# Reading a minibinder's interface with a bacterial MPN domain protein

The target was a bacterial MPN domain-containing protein, with this sequence: MLIMDTATYEAIRTHCAEGYPHEVCGLLVGKADGSVKTIVRAERARNLNTERAHDRYELDPMDFLRVDRSLDGTDLAIVGVYHSHPDHPARPSQTDLERAWPALSYLIVSVEKGSPVAARSWVLDEAAGQFREEPVQIEPTRNGSTGDAPAGNG

The starting design was a 78-residue minibinder: GLAEVLRKKKKAKFRRLVAKGFMRFFENRYRAEVKSGKYSKKRVDYTGEMAEIFKDVVRKATEEVARLEAEEERLKRQ

Backbone model:
């Protein structure tokens, strides 16, 4: 299960929309407890893919190292990766499966004509050698008083 | 205390697992780039360097897991 607040989810969606029609990617920073991952923030990463295949991205390993190093001395870790699928479903490609690392969550955001329309998260089932979808739970951003102002013109 | 050692061990094991993935990815890419012969020396050297960097991350995480396992056993004996 992948858990994050609204602010983190919107930051991911914003990045994916800004990148359209190109694929973008980033890192999910948080804590893992068994199969449950609680995300505290997303970190944008550079996509090094210079090929025009729409189902391929290449997260810059220097961005991974930079973020990983910044978490030294904390109880936070990189627990997942996100990337966008411009004009394609939020399902992992064959390339995603070939590059999958155990334990990481892979959040895929489908962006149709510049608008994020779906987000689904996937985890490698090592025993089966295939991705399995996991639930994504979006929670209100915690604040002392103001994060959930009523909708409407009120 | 023991709870903190267990948390650190869990994080180090997770870091090791992810870094192994990066290491294998760059090792496989390096071998393919060398075999194909169609990439510049600069690019091939970069791919090799990335493989070595992540191998070092794996090594350090492995040492940390071993250190934490030893500390865990020490605390359990007290």

All structures and binding changes described here were computed, and none was checked by experiment.

The binder met the target with two helices. Near the beginning of helix 1, K10 and R15 formed salt bridges with target aspartates, while K11 hydrogen-bonded to the target's backbone. Binder residues F14, L17, V18 and F22 lay across a hydrophobic surface made of target F64, I78, V79, P102, A103 and L104. Farther along, binder F25, F26 and R29 met target R99, P61 and E58, respectively.

Helix 2 contributed M50, I53 and F54, which rested on the target helix carrying P61, M62, F64 and L65. Each design below was made from the best one so far, the incumbent, and compared with it.

## G21M

With G21M, the modelled complex seemed about as tightly bound as the starting one. The glycine in helix 1 had only grazed target W101, and methionine supplied a side chain that lay against it. The extra contact brought no clear predicted benefit, so the mutation was not kept.

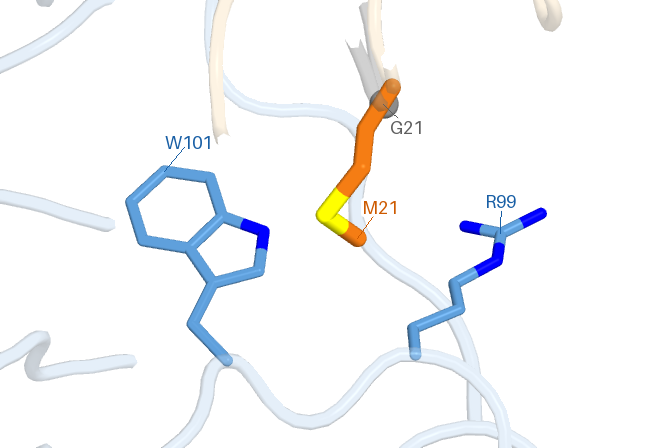
G21M near target R99 and W101, with the old binder laid onto the new pose, the old residue gray, the new side chain orange and target residues blue. Only one of the repeated predictions is pictured each time, with dashes for its possible hydrogen bonds; the text goes by what most predictions agree on, which may be fewer bonds.

## Y46M

The Y46M mutant was predicted to bind much as the incumbent did. Y46, on helix 2, had brushed target D60 and P61, whereas methionine made no lasting contact. Elsewhere, binder V18 picked up target W101. The tyrosine's light touch was probably worth little, and the incumbent stayed.

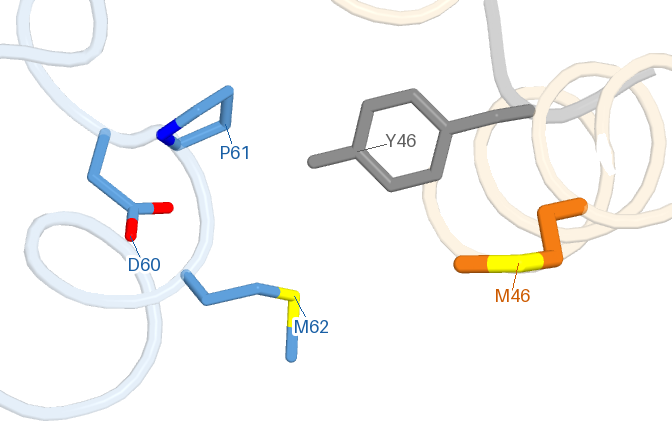
Y46M beside target D60, P61 and M62.

## F14L/R15A

Introduced together, F14L/R15A was a large setback for predicted binding. On helix 1, F14 had nestled against target I78, V79, A103 and L104, while binder R15 had formed salt bridges with target D68 and D72 and a hydrogen bond to the D68 backbone.

The mutant could not be placed reliably on the target, so its contacts are unknown. Shrinking a hydrophobic side chain and removing a charge plausibly weakened neighboring anchors, though the damage cannot be divided between them. Both mutations were dropped.

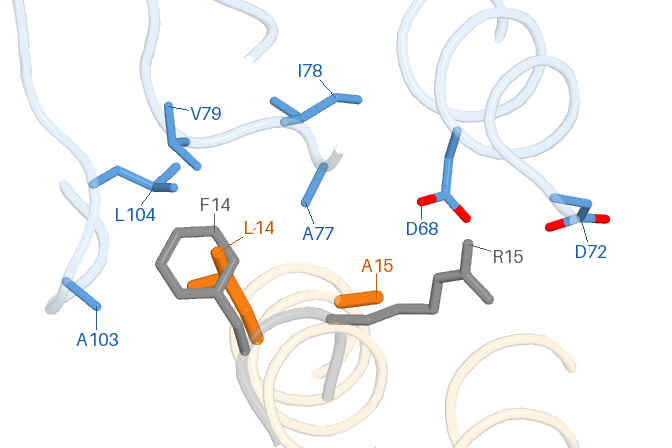
F14L/R15A with target D68, D72, A77, I78, V79, A103 and L104.

## K10L

Swapping in K10L left predicted binding about where it was. The helix 1 lysine had paired with target D33 and hydrogen-bonded to the backbone of target A32, and leucine kept neither interaction. Salt bridges at a protein surface often add little because water competes for both partners, which may have applied here. K10 stayed.

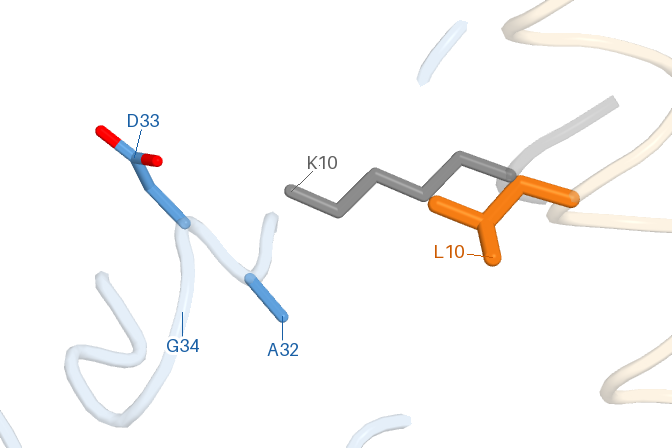
K10L beside target A32, D33 and G34.

## K10I

With K10I, the computed complex again looked as tightly bound as before. Isoleucine also gave up target A32 and D33, while binder K11 gained packing against target A77. Two differently shaped hydrophobic residues had now stood in for lysine, suggesting that its contacts were dispensable. The incumbent was unchanged.

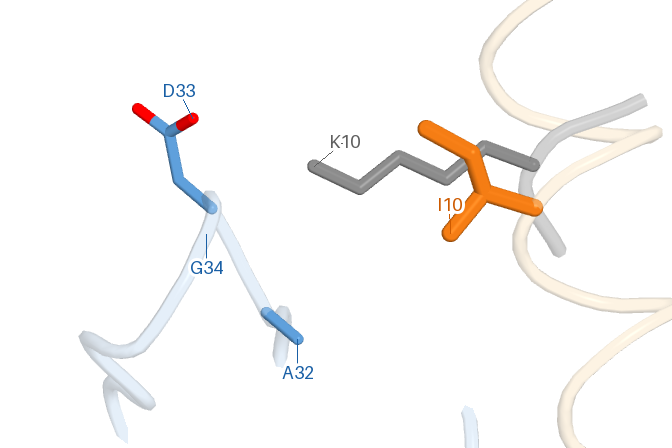
K10I beside target A32, D33 and G34.

## F25Q/A61L

The F25Q/A61L mutant was predicted to bind far more avidly than the incumbent. On helix 1, F25 had leaned on target R99, and glutamine settled against target W101 instead. Binder position 61, on helix 2, had no persistent target contact as either alanine or leucine.

A slimmer, polar side chain may have suited the target loop around W101, and leucine may have steadied the binder's own fold. Neither mutation was tested alone, so the credit belongs to the pair. This design became the incumbent.

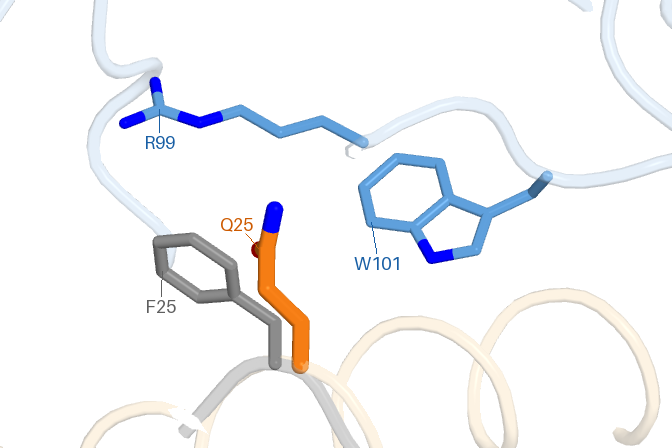
F25Q with target R99 and W101.

## Q25T

In this binder, Q25T was a neutral change for predicted binding. Threonine lay against target W101 just as glutamine had. Both are polar and uncharged, so the site apparently accepted a shorter side chain of similar character. Q25 was retained.

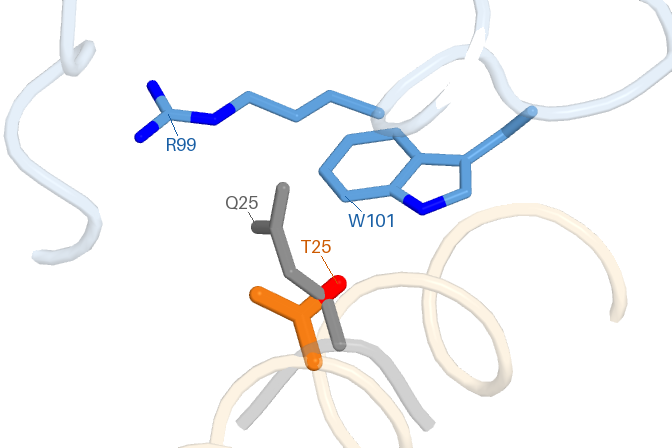
Q25T with target R99 and W101.

## V18M/Q25Y

Swapping in V18M/Q25Y gave a binder predicted to be weaker. Methionine kept the valine's partners, target F64 and L104, but tyrosine lost the packing on target W101 and only skimmed E58 and R99. Binder F14 also lost target V79, and binder I53 lost target L65. Either larger side chain on helix 1 could have nudged the binder out of its seat, and neither was carried forward.

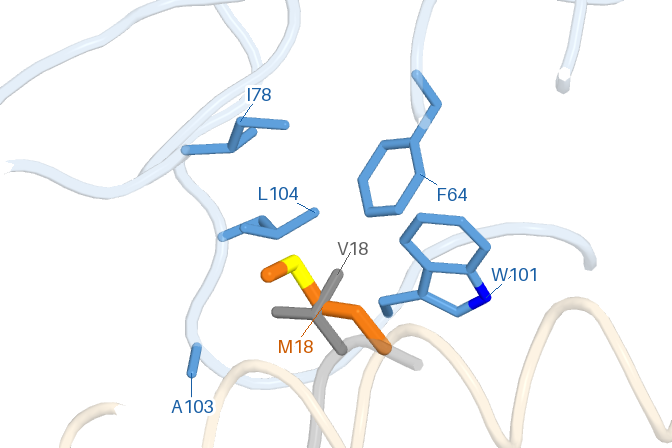
V18M among target F64, I78, W101, A103 and L104.

## K11Y

With K11Y, the modelled complex seemed more loosely bound. The lysine had hydrogen-bonded to the backbone of target L71, T74 and L76, where a helix runs into a loop. Tyrosine packed along target D75, L76 and A77 but kept a hydrogen bond only to L76, and binder F14 gained target A77.

An amino group can serve several backbone carbonyls at once, and its positive charge suits the end of a helix. The added packing apparently could not replace that, so K11 stayed.

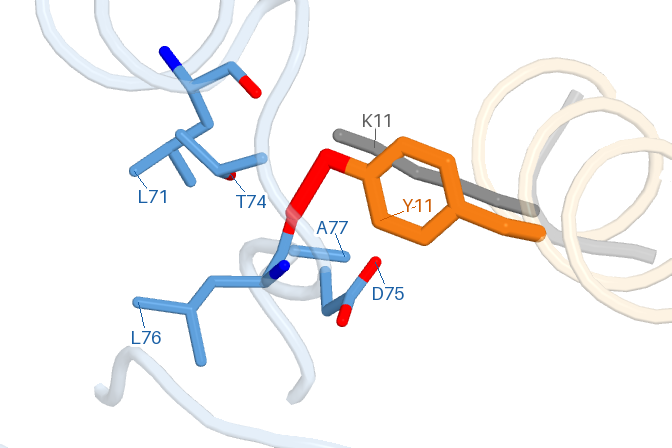
K11Y with target L71, T74, D75, L76 and A77.

## Q25V

The Q25V mutant was expected to bind less avidly than the incumbent. Valine still rested on target W101, so the contacts alone do not explain the loss. Threonine offers a clue, since it has nearly valine's shape, with a hydroxyl in place of a methyl, and it had been tolerated. That points to a preference for polarity at binder position 25. Glutamine was kept.

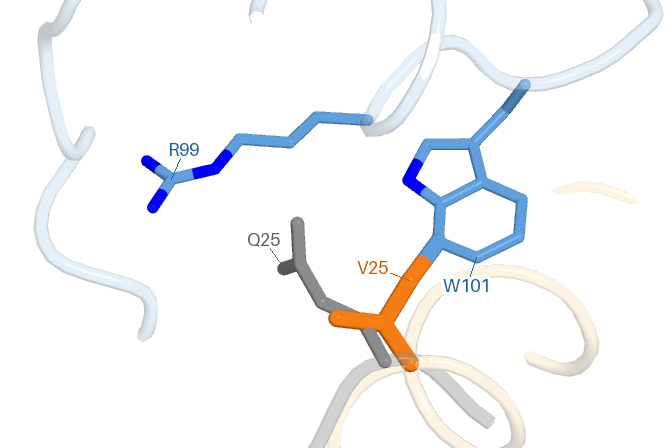
Q25V with target R99 and W101.

## R29K

Introduced into the incumbent, R29K made no real difference to computed binding. Lysine preserved the salt bridge from helix 1 to target E58, suggesting that either positive side chain could do the job. R29 remained.

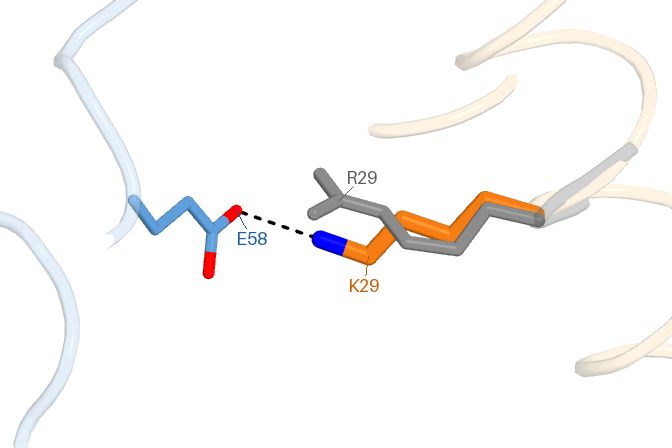
R29K beside target E58.

## Y46W

Swapping in Y46W produced a stronger predicted binder. In the incumbent, this helix 2 tyrosine had made only glancing contact with target L48, D60 and P61. Tryptophan packed against L48 and P61, probably because its broader ring system reached nonpolar surface that neither tyrosine nor methionine had covered well. Y46W joined F25Q/A61L in the new incumbent.

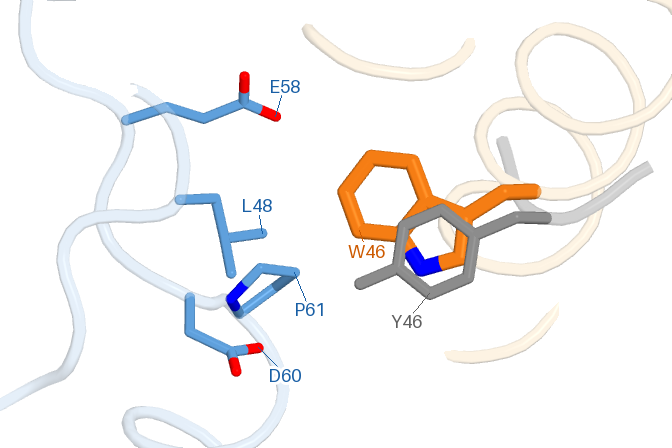
Y46W with target L48, E58, D60 and P61.

## L17W/F22Y

With L17W/F22Y, the predicted complex seemed no tighter or looser. On helix 1, L17 had touched target A103, while tryptophan spread across target W101, P102 and A103 and made a backbone hydrogen bond to W101. At binder position 22, tyrosine kept target F64 but lost W101.

Target W101 also gained binder R24 as a partner and lost binder Q25. These gains and losses may have cancelled, and the pair was not kept.

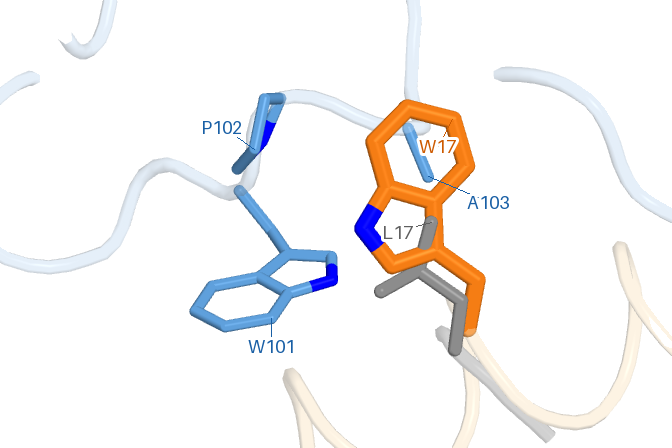
L17W beside target W101, P102 and A103.

## F22I

The F22I mutant was predicted to bind more avidly than the incumbent. Isoleucine touched the same target residues as phenylalanine, F64 and W101. The contacts changed elsewhere, as binder Q25 gained a hydrogen bond to target W101 and binder F54 lost target L65.

A more compact hydrophobic residue may have fitted better against the two aromatic rings and let the glutamine reach its partner. F22I was carried forward in the new incumbent.

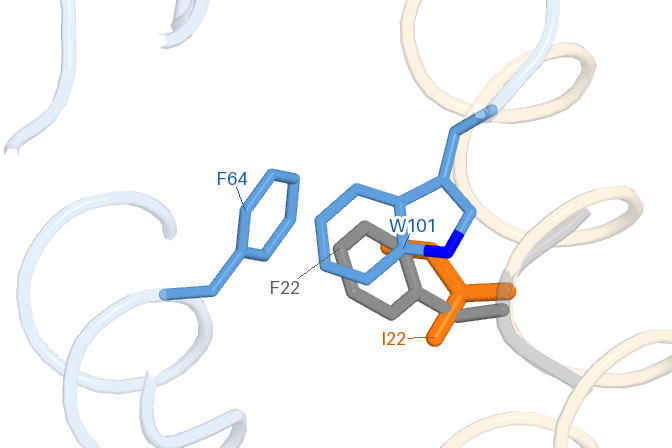
F22I with target F64 and W101.

## K10G/V57M

Added to this binder, K10G/V57M was neutral for predicted binding. Glycine removed the salt bridge to target D33. On helix 2, V57 had grazed target L65, and methionine reached F64, L65 and D68 just as faintly.

Elsewhere, binder F14 gained target K37 and binder I53 and F54 gained target L65, but binder R15 lost its salt bridge to target D72. The reshuffle offered no net advantage, so the incumbent stayed.

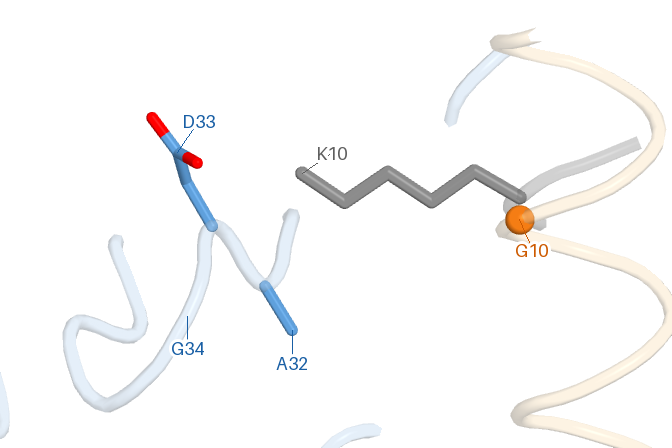
K10G beside target A32, D33 and G34.

## R15Y

Swapping in R15Y left the binder far weaker in the prediction. Arginine had formed salt bridges with target D68 and D72. Tyrosine hydrogen-bonded to target D68 and the I78 backbone and packed against D68, A77 and I78, while binder F54 regained target L65.

Despite those contacts, a neutral ring cannot balance two neighboring carboxylates. Lost charge is the likely explanation, and it also fits the earlier F14L/R15A result. R15 was retained.

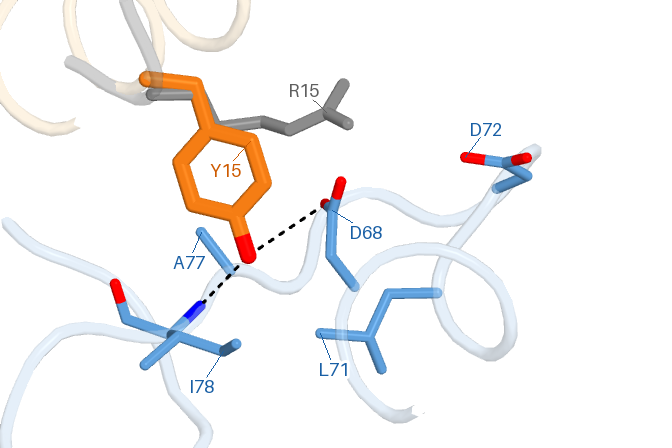
R15Y with target D68, L71, D72, A77 and I78.

## K10L in the updated binder

With K10L on this background, the modelled complex seemed just as tightly bound as the incumbent's. Leucine lost the salt bridge to target D33 and found no steady replacement. As in the starting design, that pairing appeared optional, and the mutation was not adopted.

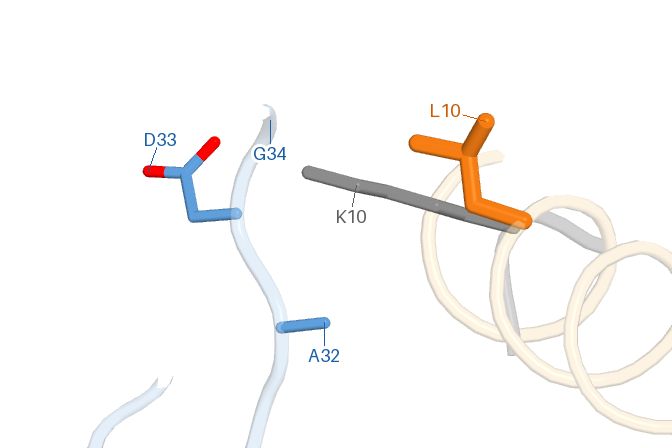
K10L with target A32, D33 and G34.

## The best design and what the target wants

The best design carried F22I/F25Q/Y46W/A61L and was predicted to bind far better than the start, with a confidently modelled interface. Its sequence was: GLAEVLRKKKKAKFRRLVAKGIMRQFENRYRAEVKSGKYSKKRVDWTGEMAEIFKDVVRKLTEEVARLEAEEERLKRQ

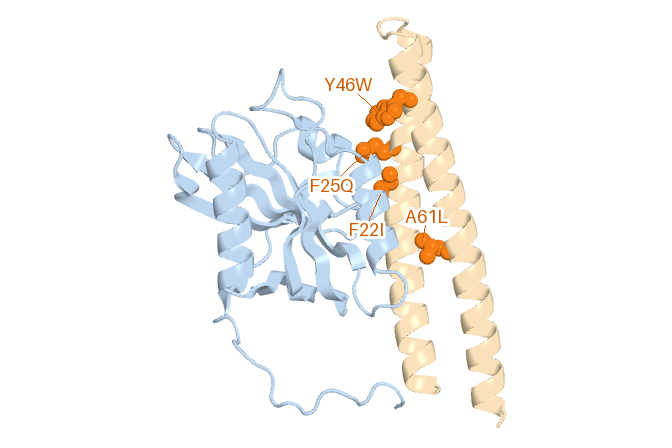
The whole final complex, with the target pale blue, the binder pale orange and the side chains that differ from the start as orange spheres.

The predictions favor a hydrophobic core flanked by well-placed polar groups. On helix 1, F14, L17, V18, I22 and F26 covered target P61, F64, V79, W101, A103 and L104. On helix 2, W46, M50 and F54 gathered around target P61. Several of these binder positions were never varied alone, so the clearest preferences are for compact isoleucine at 22 and broad tryptophan at 46.

Around that core, the predictions favor lysine at binder position 11 for the target backbone at L71, T74 and L76, and arginine at 15 for the target's acidic D68 and D72. Binder position 25 suits a polar, uncharged residue such as glutamine or threonine beside target W101. Binder L61 is worth keeping with it, although its separate contribution is unknown. Either arginine or lysine served at binder position 29, and position 10 tolerated every replacement tried.

The changes to avoid in the binder are tyrosine at 11 or 15, valine at 25, and the pairs F14L/R15A and V18M/Q25Y. At 11 and 15 especially, the predictions favor keeping the positive side chain over trading it for extra packing.